The target is the head-to-tail stopper from Brevibacterium.

Target sequence: MADELELFWVHKTTVRTYEGSGPFGETYAAPVDVPCFIDSTRKLVRDQTGREVVAEATIQGPVTHAAKFTPESLATINGAERTVLTVATHYSGSLGLPDHFEVTTT

Starting nanobody (VHH), numbered sequentially along the chain: QVQLQESGGGLVQAGGSLRLSCAASGNISSTDIMGWYRQAPGKEREFVAAIPGASNTPYADSVKGRFTISRDNAKNTVYLQMNSLKPEDTAVYYCASYKSAYWGQGTQVTVSS

Structure prediction before any mutation:
């Protein structure tokens, strides 16, 4: 049922999941590669504080990787680390459409 | 809530072409993944094509080389160009929004021999 979206994940992002503050500043998990589709269309989103900000990119991928993308996590796009702004997971339930995550970044 | 309206179906002779349109409304983003599915009488709904953006679009094997999915982000519309139609393509074609988990009402395509 989810196989039709596997052909979409033709890009890759390297994510370093935000783990909070430590003695030397912000702490991130070890990098993990995630298959995805990256779109650089700018759009207006609300960050976790409720402020409207411009997202420079959207990353979509298989729902099994969604938990790696918390707000403030770093996702690499074109060799540059970008900050995760929003995270959503889209489930179809009984409709049988494929599940996927959607993440916006700086 | 996304609302989807399919159009462009009809009766066509085998070997002919049709272009289906799916106009999306509501809070749909140009980055939302959209797809086409079809259901023939007495059969289960089957995947036809999907598009996350303007490229890298999967197709069902039965339609590859004959059908093309495309998107006009300015019009918030997804298209399905169907060429070299066969009687087995006869079905109700549904547009789907993967983010909203919603189907349109469908448009009937009938291909006569």
């Amino acid at each position: 049922m989810a196989d039709e979206l596997e052909l979409f994940w033709v890009h890759k992002t390297t994510v370093r999941t935000y783990e909070g503050s430590g003695p030397f500043g912000e702490t991130y998990a070890a990098p993990v590669d995630v298959p995805c589709f990256i779109d650089s269309t700018r759009k207006l989103v609300r960050d976790q504080t409720g402020r409207e900000v411009v997202a420079e990119a959207t990353i979509q991928g298989p729902v099994t990787h969604a938990a790696k993308f918390t707000p403030e996590s770093l996702a690499t796009i074109n060799g540059a680390e970008r900050t995760v702004l929003t995270v959503a997971t889209h489930y179809s339930g009984s409709l049988g459409l494929p599940d996927h995550f959607e993440v916006t970044t700086t | 809530q996304v609302q989807l309206q399919e159009s462009g179906g009809g009766l066509v002779q085998a070997g002919g072409s049709l272009r289906l349109s799916c106009a999306a409304s509501g809070n749909i983003s140009s980055t939302d993944i959209m797809g086409w599915y079809r259901q023939a009488p007495g059969k289960e709904r089957e995947f036809v094509a999907a598009i996350p953006g303007a490229s890298n679009t999967p197709y069902a094997d039965s339609v590859k080389g004959r059908f093309t999915i495309s998107r006009d982000n300015a019009k918030n519309t997804v298209y399905l160009q169907m060429n070299s139609l066969k009687p087995e393509d006869t079905a109700v074609y549904y547009c789907a929004s993967y983010k909203s988990a919603y189907w349109g009402q469908g448009t009937q395509v009938t291909v006569s021999s």

None of these binders was made or tested, so all structures and binding effects are predictions.

## Variant 1: A101G

With A101G in CDR3, binding was predicted to stay comparable. The binder's Ala101 had rested against the target's Ser92, whereas glycine only grazed Ser92, Leu95 and Leu97. The methyl group apparently contributed little. The starting design remained the template, the best design so far, on which each variant was built.

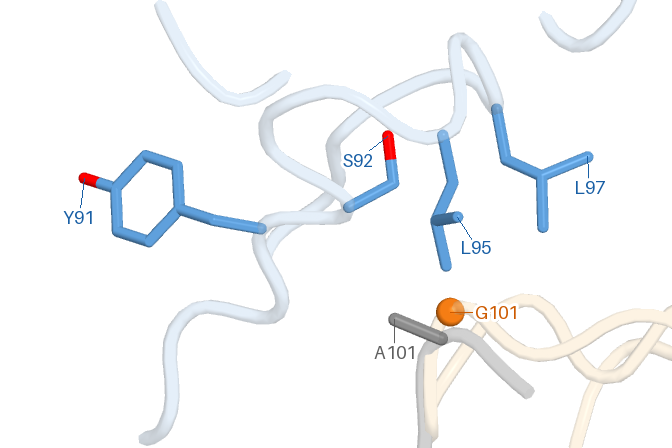
A101G near the target's Tyr91, Ser92, Leu95 and Leu97, with the old side chain gray, the new one orange and target residues blue. Each close-up shows one of several predicted models, with close polar atoms joined by dashes; the text goes by what most predictions agree on, which may be fewer bonds.

## Variant 2: Y102G

With Y102G, computed binding came out about equal to the template's. Tyr102 in CDR3 had only brushed the target's Leu95 and Leu97, and glycine did the same, so the ring seemed dispensable in this pose. The template kept its tyrosine.

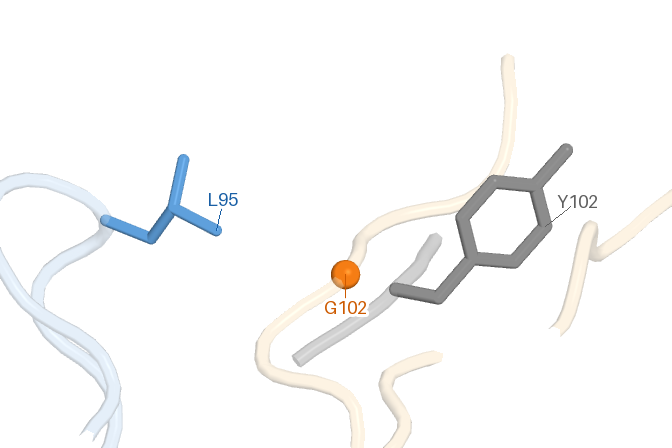
Y102G beside the target's Leu95.

## Variant 3: S97T

Predicted binding after S97T was sharply reduced. The binder's Ser97, in CDR3, had made only marginal contact with the target's Leu97, and the threonine variant had no reliable pose. So faint a contact does not explain the loss, but the β-branched side chain may have strained the loop.

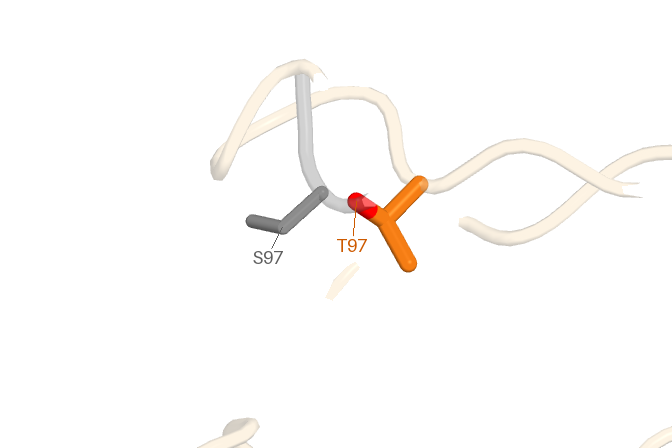
S97T, with no target residue close enough to draw.

## Variant 4: K99S

The modelled interface after K99S was plausibly as stable as before. Lys99 in CDR3 had leaned on the target's His90, and serine kept that contact while adding a backbone hydrogen bond to it. The long, charged side chain looked unnecessary, but with no net gain the template stood.

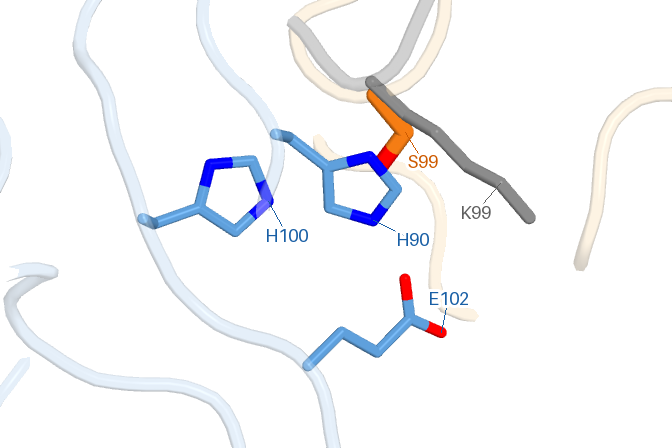
K99S with the target's His90, His100 and Glu102.

## Variant 5: A101Y

The predicted effect of A101Y was weaker binding. Alanine had fitted against the target's Ser92, but with tyrosine no dependable pose emerged. Since glycine had been tolerated, a reasonable inference is that this spot had too little room for a ring.

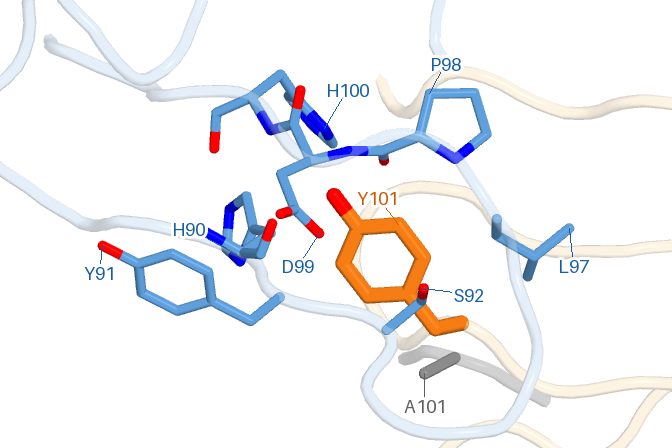
A101Y laid onto the earlier pose, near the target's His90, Tyr91, Ser92 and Leu97.

## Variant 6: A50T, K99Y and A101K

Compared with the template, A50T, K99Y and A101K together were predicted to reduce affinity greatly. Ala50 in CDR2 had contacted the target's Phe8, while the binder's Lys99 and Ala101 had met His90 and Ser92. The variant's placement was uncertain. Each substitution added bulk at an existing contact, so crowding is plausible, though none can be singled out.

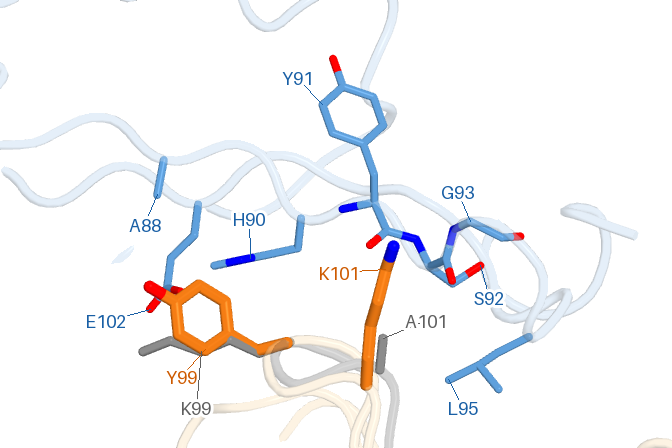
A101K and K99Y laid onto the earlier pose, near the target's His90, Tyr91, Ser92 and Glu102.

## Variant 7: D32N and I33Y

When D32N and I33Y were made in CDR1, binding was expected to be much poorer. The binder's Asp32 had sat near the target's like-charged Glu102, and Ile33 had nestled among the target's Leu5, Phe8, Gln60 and His100. No convincing pose remained. Removing a repulsive charge would ordinarily help, so I would suspect the tyrosine in that enclosed space, although it was not tried alone.

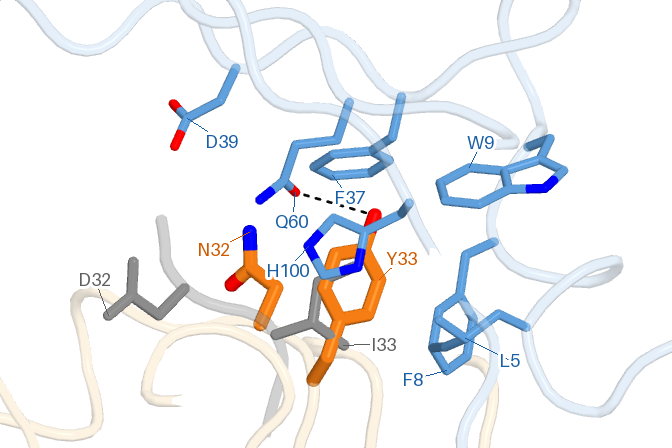
I33Y and D32N with the target's Leu5, Phe8, Trp9, Gln60 and His100.

## Variant 8: A101W

With A101W, predicted binding came out weaker than the template's. The alanine's contact with the target's Ser92 gave way to a complex that could not be placed reliably. This echoed the tyrosine result and suggested again that position 101 suited small residues.

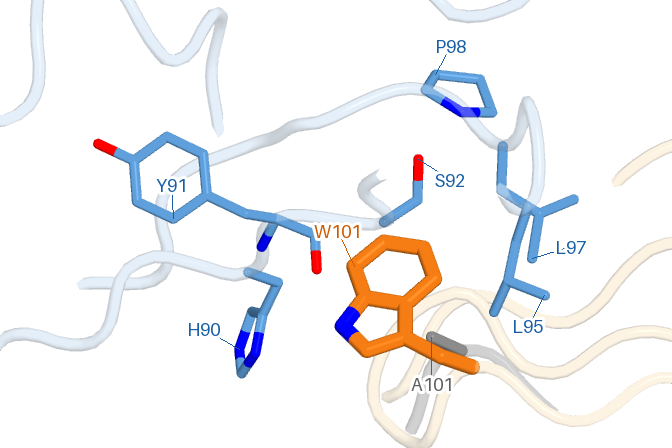
A101W near the target's His90, Tyr91, Ser92, Leu95 and Leu97.

## Variant 9: P58Y and Y98R

Computed binding after P58Y and Y98R was greatly reduced. Pro58 in CDR2 had lain against the target's Leu7 and Phe8, and Tyr98 in CDR3 against its Leu5, Leu97 and Pro98. The new pose was unreliable. Arginine is a poor match for such a nonpolar patch, but replacing the compact proline could also have mattered.

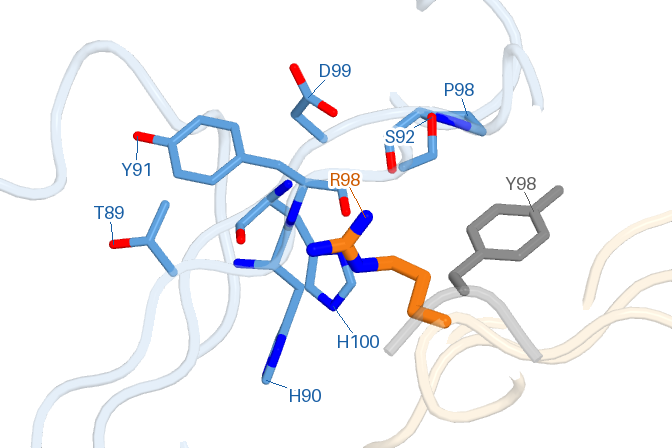
Y98R laid onto the earlier pose, near the target's His90, Tyr91, Pro98 and His100.

## Variant 10: P52L, Y98F and K99N

The modelled interface after P52L, Y98F and K99N was plausibly more stable, and this variant became the template. Leu52 in CDR2 kept proline's contacts with the target's Phe8 and Phe37, and Phe98 kept tyrosine's with Leu5, Leu97 and Pro98. Where lysine had only leaned on the target's His90, Asn99 added a backbone hydrogen bond to it and hydrogen bonds to Gln60 and Glu102.

The binder's Asn56 also moved from the target's Val10 to Phe8, bonding to its backbone. Nonpolar groups on nonpolar patches and an amide among polar partners make chemical sense, but the credit belongs to the set.

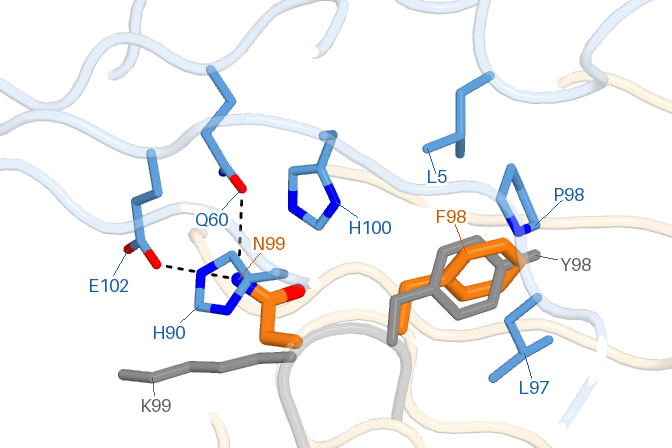
Y98F and K99N with the target's Leu5, Gln60, His90, Leu97, Pro98 and Glu102.

## Variant 11: L52H and P58M

The likely effect of L52H and P58M in CDR2 was a drop in predicted binding. His52 retained leucine's contacts with the target's Phe8 and Phe37 and hydrogen-bonded to Gln60, while Met58 covered Leu7 and Phe8 as proline had. The binder's Asn99 gained a bond to the target's His100, but Asn56 lost its bond to the Phe8 backbone. A polar ring on an aromatic patch, or the loss of proline's rigidity, may have outweighed the new bonds.

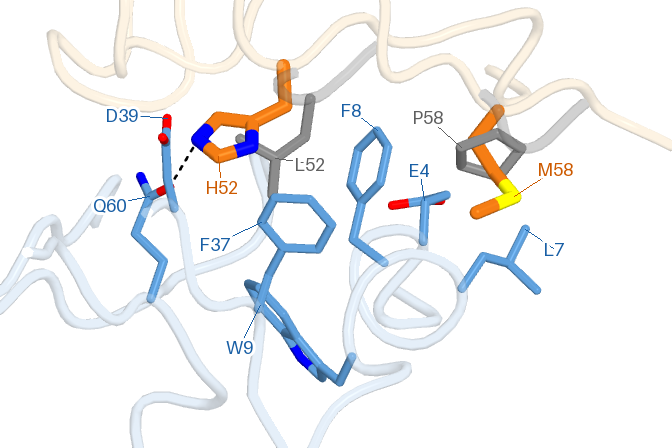
L52H and P58M with the target's Leu7, Phe8, Phe37 and Gln60.

## Variant 12: A54E and S100G

Relative to the template, A54E in CDR2 and S100G in CDR3 were predicted to enhance affinity, and both were carried forward. Neither position touched the target consistently, before or after. Elsewhere, the binder's Asp32 came close to the target's Glu102, and Asn56 lost its bond to the Phe8 backbone. These contacts do not account for the gain; a change in loop shape is one possibility.

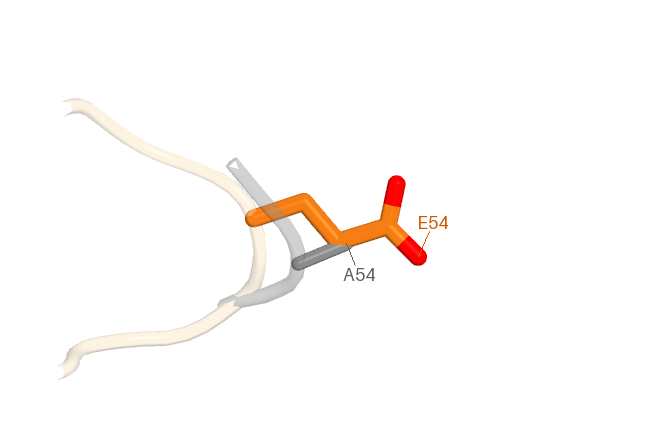
A54E, with no target residue near enough to show.

## Variant 13: I33Y, T57F and N99Y

With I33Y, T57F and N99Y made together, binding was expected to be far poorer. The binder's Ile33 had sat against the target's Leu5, Phe8, Gln60 and His100, Asn99 had bonded to Gln60, His90 and Glu102, and Thr57 in CDR2 had no lasting contact. No trustworthy pose was found. Tyrosines at 33 and 99 had each appeared in an earlier large loss, which makes both suspect without isolating either.

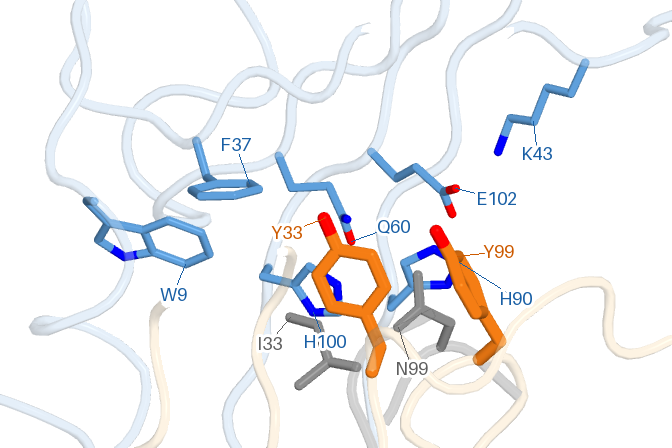
I33Y and N99Y laid onto the earlier pose, near the target's Trp9, Phe37, Gln60, His90 and Glu102.

## Variant 14: L52N

With L52N, computed binding came out much weaker than the template's. Asparagine still touched the target's Phe8 and Phe37 and added a hydrogen bond to Gln60. However, the binder's Asn99 traded its own Gln60 bond for one to His100, and Glu54 moved up against the target's like-charged Asp39. As with histidine, a new hydrogen bond apparently could not replace leucine's hydrophobic cover of the aromatic rings.

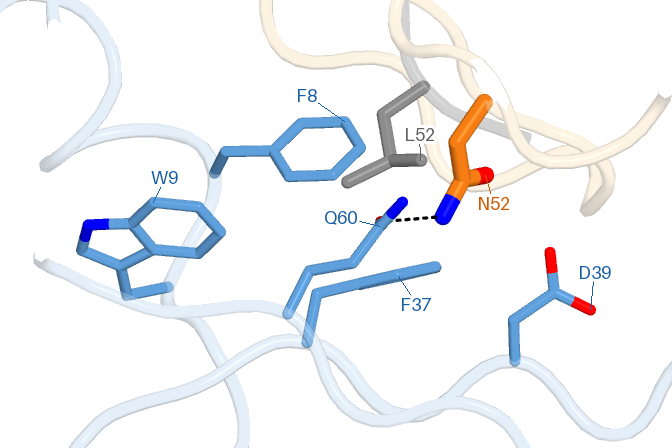
L52N with the target's Phe8, Phe37, Asp39 and Gln60.

## Variant 15: S30D and F98Y

Binding after S30D and F98Y was reduced in the prediction. Ser30 in CDR1 had skimmed the target's Thr41, and aspartate skimmed Asp39 too. Tyr98 met the same target residues as phenylalanine: Leu5, Leu97 and Pro98. The binder's Asn56 regained its backbone bond and Asp32 left the target's Glu102, yet that was not enough. An acid near Asp39 or a hydroxyl on a nonpolar patch could each explain the loss.

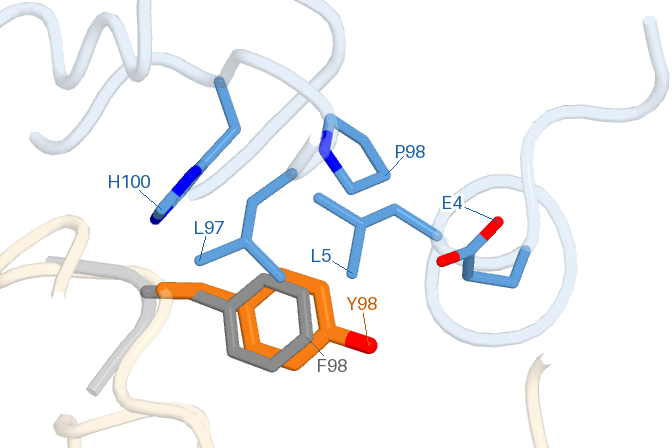
F98Y with the target's Leu5, Leu97, Pro98 and His100.

## Variant 16: T31M

The modelled interface after T31M was plausibly less stable. Thr31 in CDR1 had contacted the target's Asp39 and Thr58 and hydrogen-bonded to Lys43, with a backbone bond to Gln60. Methionine kept only the Asp39 contact and the backbone bond. The binder's Arg45 and Asn56 gained bonds to the target backbone at Leu95 and Phe8, but these apparently did not make up for losing a small hydroxyl-bearing residue in a polar site.

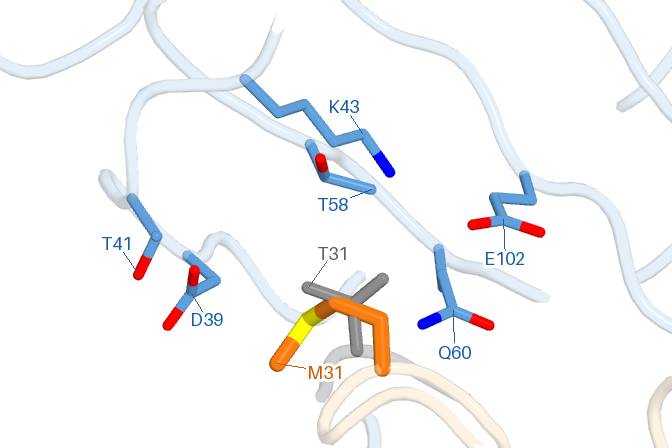
T31M with the target's Asp39, Lys43, Thr58 and Gln60.

## Variant 17: S97G

The predicted effect of S97G was stronger binding, and this variant became the template. Like serine, glycine hardly reached the target's Leu97. The changes lay elsewhere: the binder's Ser30 hydrogen-bonded to the target's Asp39 and Thr41, Asn56 bonded to the Phe8 backbone, and Asp32 moved away from Glu102, while Asn99 lost its backbone bond to His90. Taken with the threonine result, this suggests that less bulk at 97 let the binder settle better.

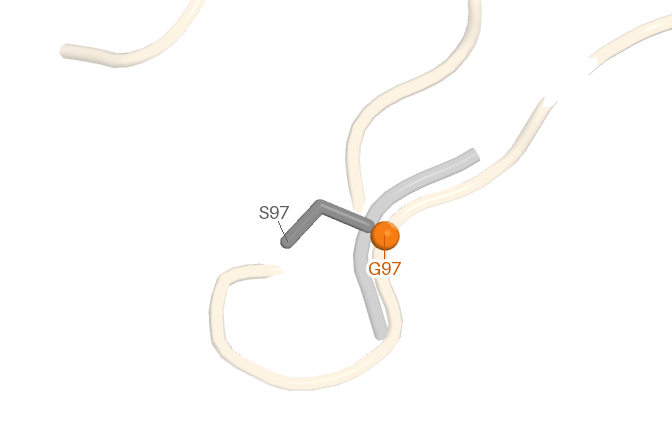
S97G, with no target residue within drawing range.

## Variant 18: L52T and F98V

Compared with the template, L52T and F98V were predicted to cut affinity severely, and the pose shifted. Thr52 kept the target's Phe37 but left Phe8, hydrogen-bonding to Asp39 instead. Val98 abandoned the target's Leu5, Leu97 and Pro98 for Phe8 and Trp9. The binder's Ser30 lost its hydrogen bonds, and Thr31 lost contact with Asp39. Shrinking both hydrophobic side chains probably left too little to hold the original arrangement.

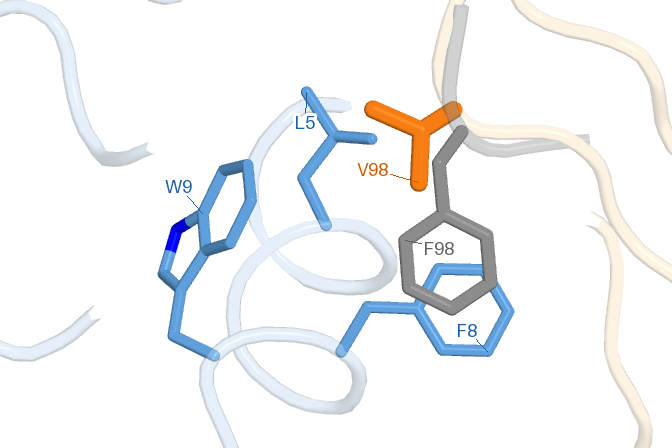
F98V, with the old binder laid onto the new pose, near the target's Leu5, Phe8 and Trp9.

## Variant 19: N56Y

When N56Y was made in CDR2, binding was expected to be much better, and the substitution was kept. Asn56 had touched the target's Phe8 and Phe37 and bonded to the Phe8 backbone. Tyrosine covered both rings plus Val10 and bonded to the Leu7 backbone instead, so it probably buried more nonpolar surface while still serving a polar partner.

The binder's Phe47 gained the target's Leu7, and Ile33 exchanged Leu5 for Trp9. The improvement came despite Ser30 losing its hydrogen bonds and Asp32 returning near the target's Glu102.

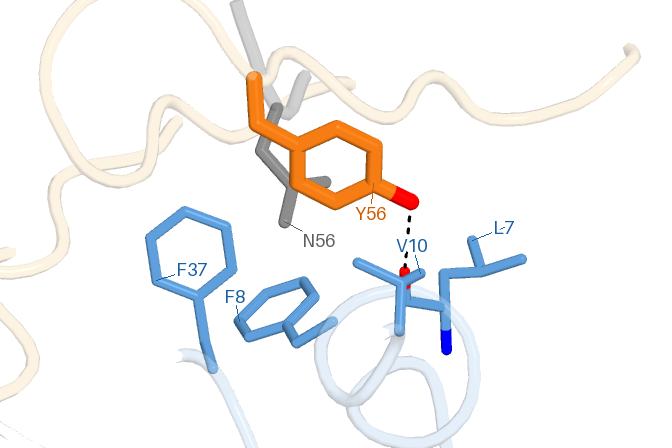
N56Y with the target's Leu7, Phe8, Val10 and Phe37.

## What the target wants

The best design overall was variant 19, carrying P52L, A54E, N56Y, S97G, Y98F, K99N and S100G. Its modelled interface was confident, and it was predicted to bind far better than the starting nanobody.

Final sequence: QVQLQESGGGLVQAGGSLRLSCAASGNISSTDIMGWYRQAPGKEREFVAAILGESYTPYADSVKGRFTISRDNAKNTVYLQMNSLKPEDTAVYYCAGFNGAYWGQGTQVTVSS

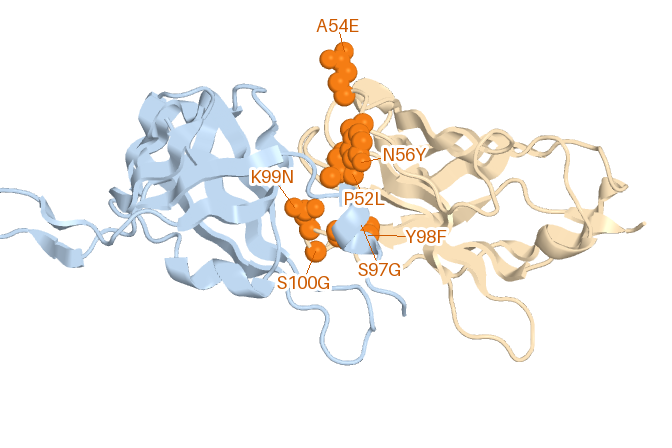
The final complex, with the target pale blue, the binder pale orange and side chains that differ from the start as orange spheres.

The predictions favored hydrophobic cover around the target's Phe8, supplied by the binder's Ile33, Phe47, Ala50, Leu52, Tyr56, Pro58 and Phe98. Leucine suited position 52, tyrosine suited 56, and an aromatic ring at 98 bridged to the target's Leu5 and Leu97. The binder's Tyr37, Ala96 and Trp103 also covered Leu97, with Tyr37 bonding to Glu4. Tyr102, dispensable early on, ended up bonding to the target's Tyr91 backbone.

At the polar sites, the predictions favored compact hydrogen-bonding residues: Thr31 for the target's Lys43 and Gln60, and Asn99 for Gln60 and Glu102. They also favored glycine at 97 and a small residue at 101.

They disfavored polar residues at 52, even ones that gained a hydrogen bond, along with methionine at 31, threonine at 97 and large rings at 101. Tyrosine at 33 or 99, arginine or valine at 98, replacements for Pro58 and aspartate at 30 also merit caution, although these fared poorly only in combinations and were never tried alone.